Recognition of the Discriminator of mRNA degradation by a nanobody

A protein surface that mixes oily side chains, charges of both signs and exposed backbone poses several problems at once. A partner must cover the nonpolar groups, accommodate the charges and replace the water it strips from polar atoms, all in a single orientation. The site on the target in this study, the Discriminator of mRNA degradation, was such a surface, and its partner was a nanobody of 114 residues. All structures were computed, and the effect of each edit was inferred from the modelled interface rather than measured.

Target sequence: MSRLNFTGKKVKVKSSGKCMLSVWRFDEDREYEILMDRQNDLHISDNRCLALCLCITEDGKRLYALGVESIYSIEVIK

Starting nanobody: QVQLVETGGGLVQPGGSLRLSCTASNFTFSSSVMTWYRQAPGKQRELVAVILPSGKEKNYTDSVRGRFTISRDNTKNMVYLQMNSLKPEDTAVYYCNVASKNSWGQGTQVTVSS

The predicted pose of the binder on its target:
Amino acid sequence: MSRLNFTGKKVKVKSSGKCMLSVWRFDEDREYEILMDRQNDLHISDNRCLALCLCITEDGKRLYALGVESIYSIEVIK
Amino acid sequence: QVQLVETGGGLVQPGGSLRLSCTASNFTFSSSVMTWYRQAPGKQRELVAVILPSGKEKNYTDSVRGRFTISRDNTKNMVYLQMNSLKPEDTAVYYCNVASKNSWGQGTQVTVSS
């Protein structure tokens, strides 16, 4: 799937655990819009407008936050 | 594409100090979470420090807390790592990175040896 197939869709973010990179704040029931930056990379903005960059899995079906997958679980809605 | 150039590494005796610098370009530096990683020979790359865009929120892995200080200069697109009280176990290649992006520079070698 291309990055354009994700832009404009929403995600929910489940946060678990605490570590050095548990710096983004998300509400588990809130939906966050997937945006594309000037480098054509996908991101969402947390509750403080901090960007979390998202990568696409090899099968093109899911999104993940590289290096913090164990802390932030990304669920694409619709 | 993101460009990251690390400098400031070298050979230093235990107890010594080094200041690493990272020049970052081709992304919006002032809104990005920046990190330092290190990788020792035969080991996996490990996160050392993180700094948020304002420069006020920082965190460190336990083994460097109190000895290392991460900082940033958003006007120069620079990230720094001040490394004090260096120990042989700090020997590694140090990398800066934009959190959750898969882009890496060449790194800078730090060697702590008597």

Residues were numbered sequentially along each chain, without an antibody numbering scheme. In the starting model, the binder's CDR2 and framework residue L47 covered target M20, L21, V23 and L50. CDR1 reached target W24 and Q39, while CDR3 lay against target W24, C53, A65 and L66. Binder E57 paired with target R48, and binder K101 with target D37 and D41. Each mutant was made from the best design so far, the incumbent, and compared with it.

Carrying N26T+F27L in CDR1, the binder was predicted to bind better than the starting design. Binder F27 had only grazed target Q39, whereas L27 rested against target R38. The backbone hydrogen bond to Q39 passed from binder position 26 to S25. Farther along the loop, binder S31 gained a backbone-to-backbone hydrogen bond with target A51, and binder V33 reached target V23. The loop seemed to have settled more favorably, though neither edit could be credited alone. This mutant became the incumbent.

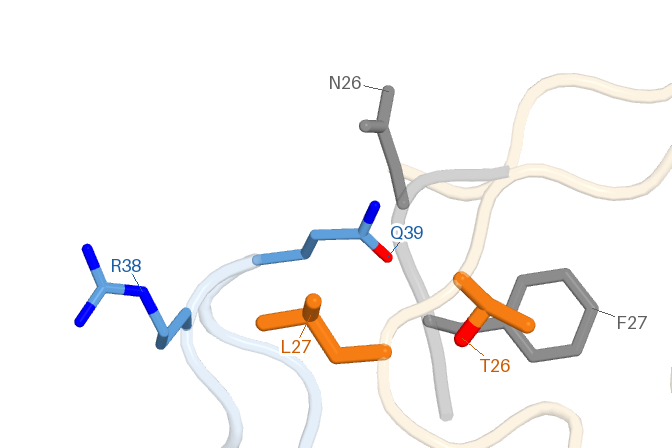
N26T+F27L near target R38 and Q39, with the old binder laid onto the new pose, old side chains in gray, new ones in orange and target residues in blue. Throughout, dashed lines are the polar contacts of just the one model drawn; the description keeps to bonds found in a majority of the models.

The modelled complex suggested that K101E, in CDR3, greatly loosened binding relative to the incumbent. The lysine had lain against target D41 and C53 and formed a salt bridge with D41. The mutant could not be placed reliably, but the likely difficulty was that a carboxylate now faced another carboxylate, turning attraction into repulsion.

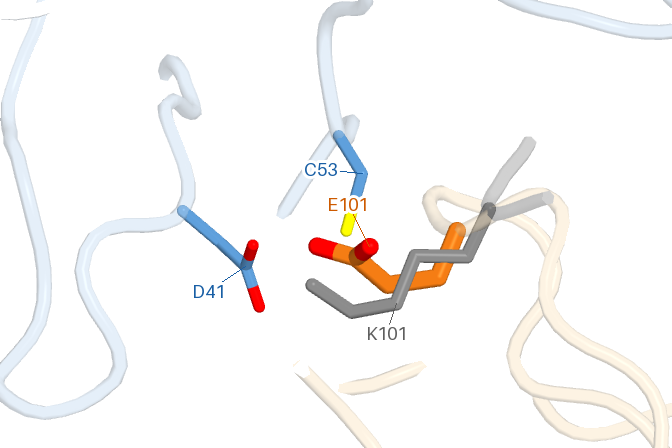
K101E laid onto the earlier pose, beside target D41 and C53.

With V50Y+S100K, predicted binding was sharply diminished. Binder V50, in CDR2, had covered target M20 and L21, while S100, in CDR3, had hydrogen-bonded to the backbone of target C53 and touched A65. No dependable complex emerged. Both edits put large side chains where small ones had fitted, so crowding was plausible at either position.

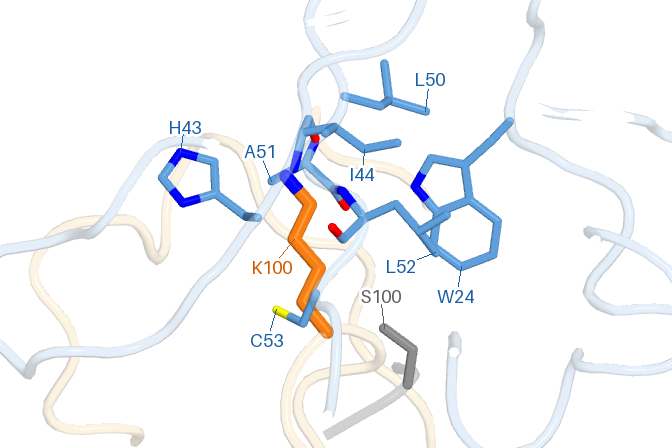
S100K laid onto the earlier pose, among target residues including W24, H43 and C53.

Carrying A99R, the binder was expected to bind far worse than the incumbent. The methyl group of this CDR3 alanine had rested on target W24. Arginine probably brought too much length, and a charge that was costly to bury, to this nonpolar contact, although the mutant's own arrangement remained uncertain.

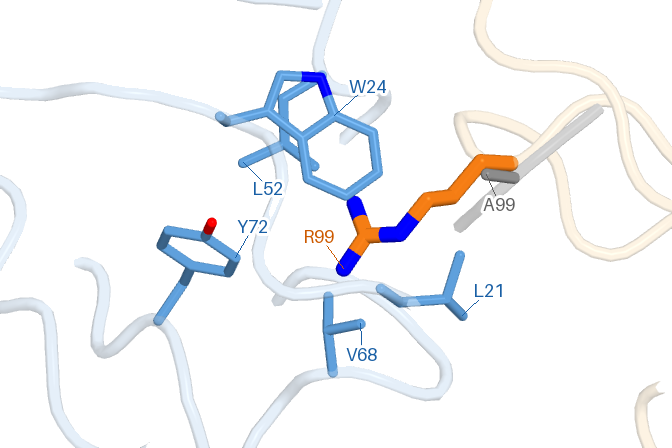
A99R laid onto the earlier pose, near target L21, W24, L52, V68 and Y72.

Modelling suggested that E57Y, in CDR2, left binding much looser than the incumbent's. The glutamate had formed a salt bridge with target R48. Tyrosine can stack against arginine, but it offers no negative charge, and no trustworthy pose showed such a substitute contact. The ion pair therefore appeared to matter.

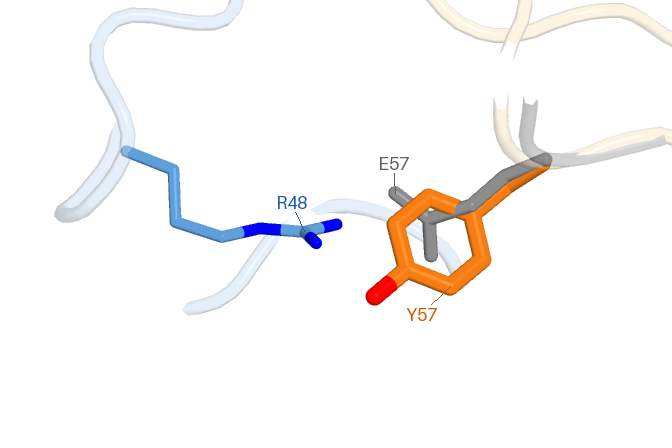
E57Y laid onto the earlier pose, beside target R48.

When V33W+N102I was examined, computed binding fell steeply. Binder V33, in CDR1, had nestled among target V23, W24 and L50, and N102, in CDR3, had touched target L66. The mutant had no well-defined position on the target. An indole may have been too large for the space that valine filled, but the loss of the asparagine could also have contributed.

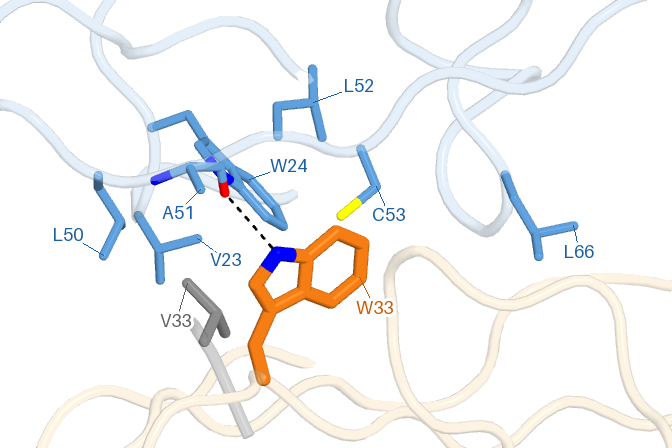
V33W among target residues including V23, W24 and L50.

Bearing L27Y+S100R, the binder was predicted to bind much worse than the incumbent. The edits replaced the CDR1 leucine that leaned on target R38 and the CDR3 serine that bonded to the backbone of target C53. The new contacts could not be established. A long cation at position 100 had again accompanied a large loss, but its partner edit prevented a firm attribution.

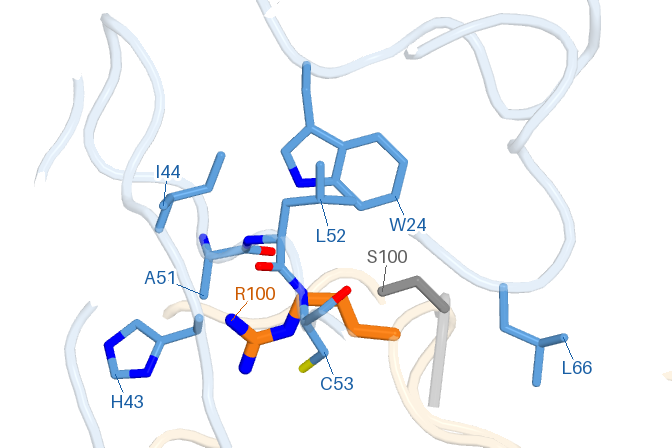
S100R laid onto the earlier pose, among target residues including W24, H43, C53 and L66.

The modelled complex indicated that K101W loosened binding greatly. Like the incumbent's lysine, the tryptophan lay against target D41 and C53, and binder S100 even gained contact with target L66. The salt bridge to D41, however, was gone. Together with K101E, this implied that position 101 needed its positive charge and that packing alone could not replace it.

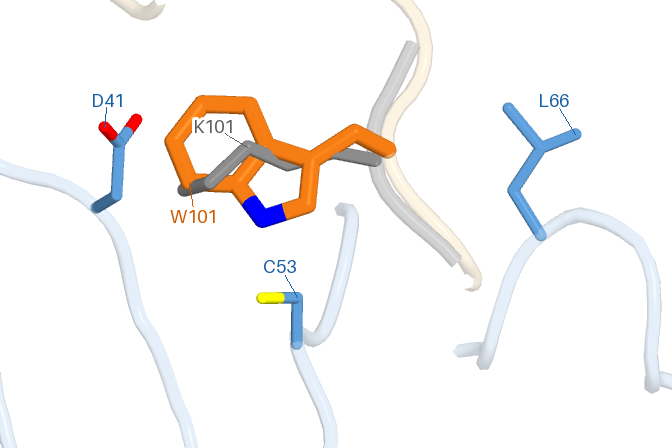
K101W beside target D41, C53 and L66.

With T26G, in CDR1, predicted binding was strongly diminished. The threonine had scarcely met target Q39, yet its removal reversed the earlier rearrangement. The backbone hydrogen bond to Q39 returned from binder S25 to position 26, binder S31 lost its bond to target A51, and binder V33 left target V23. Contacts gained between binder S100 and target L66, and between binder K101 and target D37, did not compensate. The branched threonine probably held the loop in a shape that flexible glycine could not maintain.

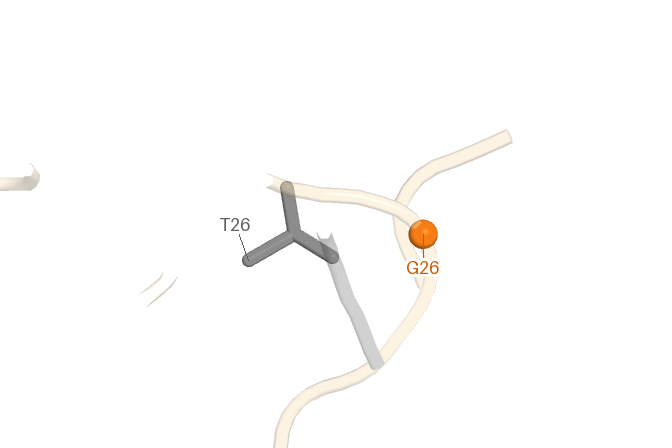
T26G with the old binder laid onto the new pose and no target residue close enough to be drawn.

Carrying S31L, also in CDR1, the binder was expected to bind far worse than the incumbent. The serine had bonded to target A51 through its backbone, which leucine could in principle also do. Yet no convincing complex was found, suggesting that the leucine side chain interfered with the close approach of the two main chains.

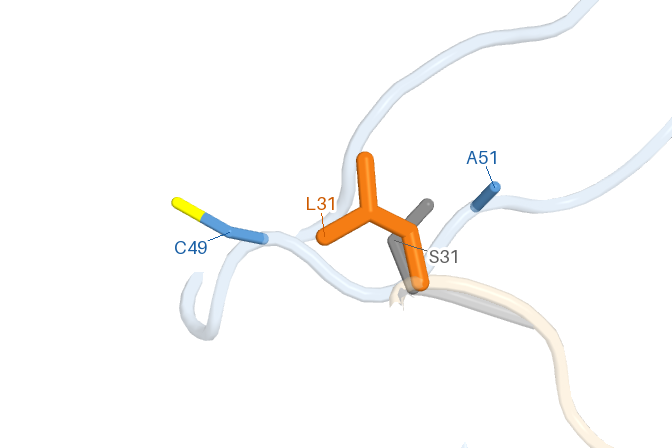
S31L laid onto the earlier pose, near target C49 and A51.

Modelling suggested that N59D, in CDR2, weakened binding severely. The incumbent's asparagine had lain against target M20, while the mutant's placement was unresolved. Because aspartate has nearly the same shape, charge was the likelier cause: a carboxylate gives up water reluctantly, and methionine offers it little in return.

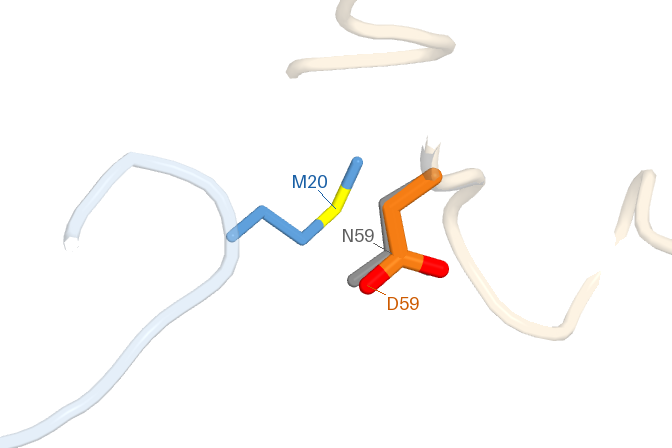
N59D laid onto the earlier pose, beside target M20.

When L27E was examined, predicted binding was enhanced. The CDR1 leucine had simply rested on target R38. Glutamate kept that contact, extended it to target D37, and added both a salt bridge with R38 and a hydrogen bond to its backbone. It apparently matched the arginine's polar groups as well as its hydrocarbon stem. The edit joined N26T in the new incumbent.

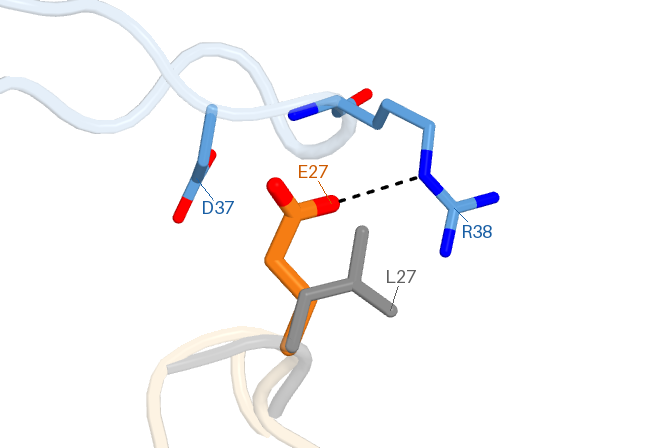
L27E beside target D37 and R38.

With T35S+N59Y, the binder was computed to bind far worse than the incumbent. Binder T35, in CDR1, had brushed target L21, and serine made no persistent contact. In CDR2, Y59 lay on L21 instead of target M20, and binder V50 also lost touch with M20. Reduced cover of that methionine was a plausible cause, though the two edits could not be separated.

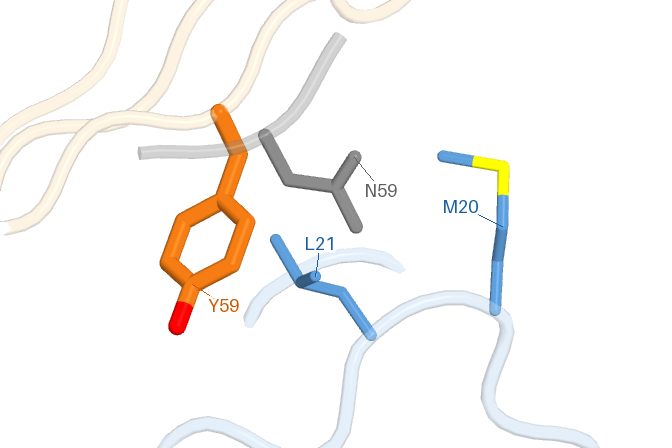
N59Y beside target M20 and L21.

The modelled complex suggested that S31V tightened binding relative to the incumbent. The backbone hydrogen bond to target A51 persisted and binder V33 lost contact with target L50, so the contacts did not explain the gain. Valine, which is shorter than leucine and favors an extended backbone more than serine does, may have steadied the pairing without crowding it. This mutant became the incumbent.

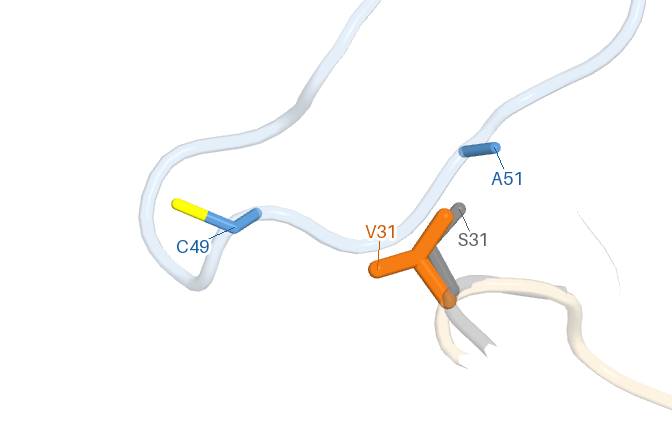
S31V near target C49 and A51.

With E27R+L52H, expected binding dropped sharply. Binder E27, though close to the like charge of target D37, had packed against D37 and R38 and bonded to the R38 backbone. Arginine lost these contacts and brought its own positive charge near R38. In CDR2, histidine kept the leucine's contact with target V23 but lost target L50. Repulsion, poorer packing or both could have been responsible.

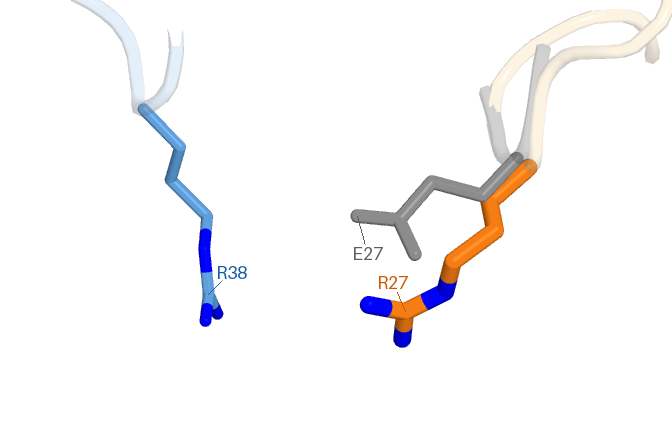
E27R near target R38, with the old binder laid onto the new pose.

Carrying S100N, the binder was predicted to bind worse than the incumbent. This CDR3 serine had touched target C53 and A65, hydrogen-bonded to the C53 backbone and paired its own backbone with that of target L66. Asparagine lay against L66 and bonded to its backbone, but gave up C53 and A65. A regained salt bridge between binder K101 and target D37 did not offset the change, suggesting that the small hydroxyl suited this spot better than a longer amide.

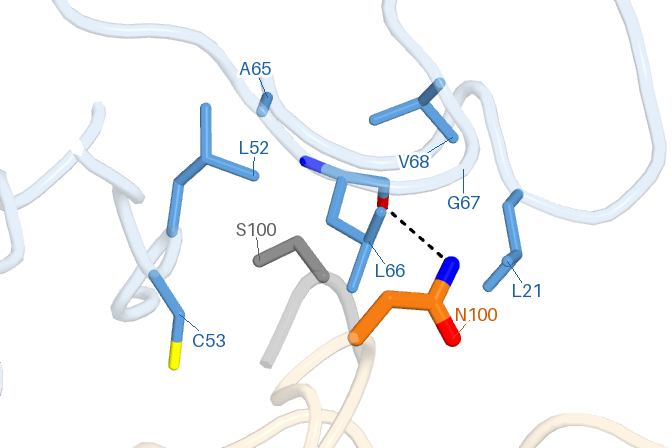
S100N among target residues including C53, A65 and L66.

The best design overall carried N26T+F27E+S31V, all in CDR1, and was predicted to bind far better than the starting nanobody, through a confidently modelled interface.

Final sequence: QVQLVETGGGLVQPGGSLRLSCTASTETFSVSVMTWYRQAPGKQRELVAVILPSGKEKNYTDSVRGRFTISRDNTKNMVYLQMNSLKPEDTAVYYCNVASKNSWGQGTQVTVSS

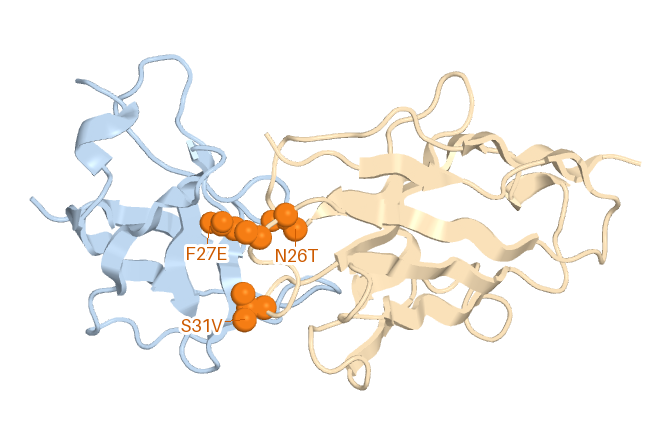
The whole final complex, with the target in pale blue, the binder in pale orange and side chains that differ from the start as orange spheres.

The predictions favored a CDR1 that engaged the target through its backbone, with binder S25 bonded to target Q39 and binder V31 to target A51. Compact, beta-branched residues served best here, threonine at position 26 and valine at 31, whereas glycine and leucine, respectively, fared badly. Binder position 27 favored glutamate against target R38, where packing and a hydrogen bond to the backbone persisted in the final model, although the salt bridge did not.

Elsewhere they favored keeping an acid at binder position 57 for target R48, a base at 101 for target D41, a small hydroxyl at 100 for the backbone of target C53, and a neutral amide at 59 beside target M20. The target's nonpolar patch of M20, L21, V23, W24 and L50 remained covered by binder V33, L47, V50, L52, P53 and A99, of which only A99 was varied alone. The changes to avoid, on these predictions, were removing or reversing the paired charges, placing new charge against the nonpolar patch and, less certainly, adding bulk where small side chains already fitted.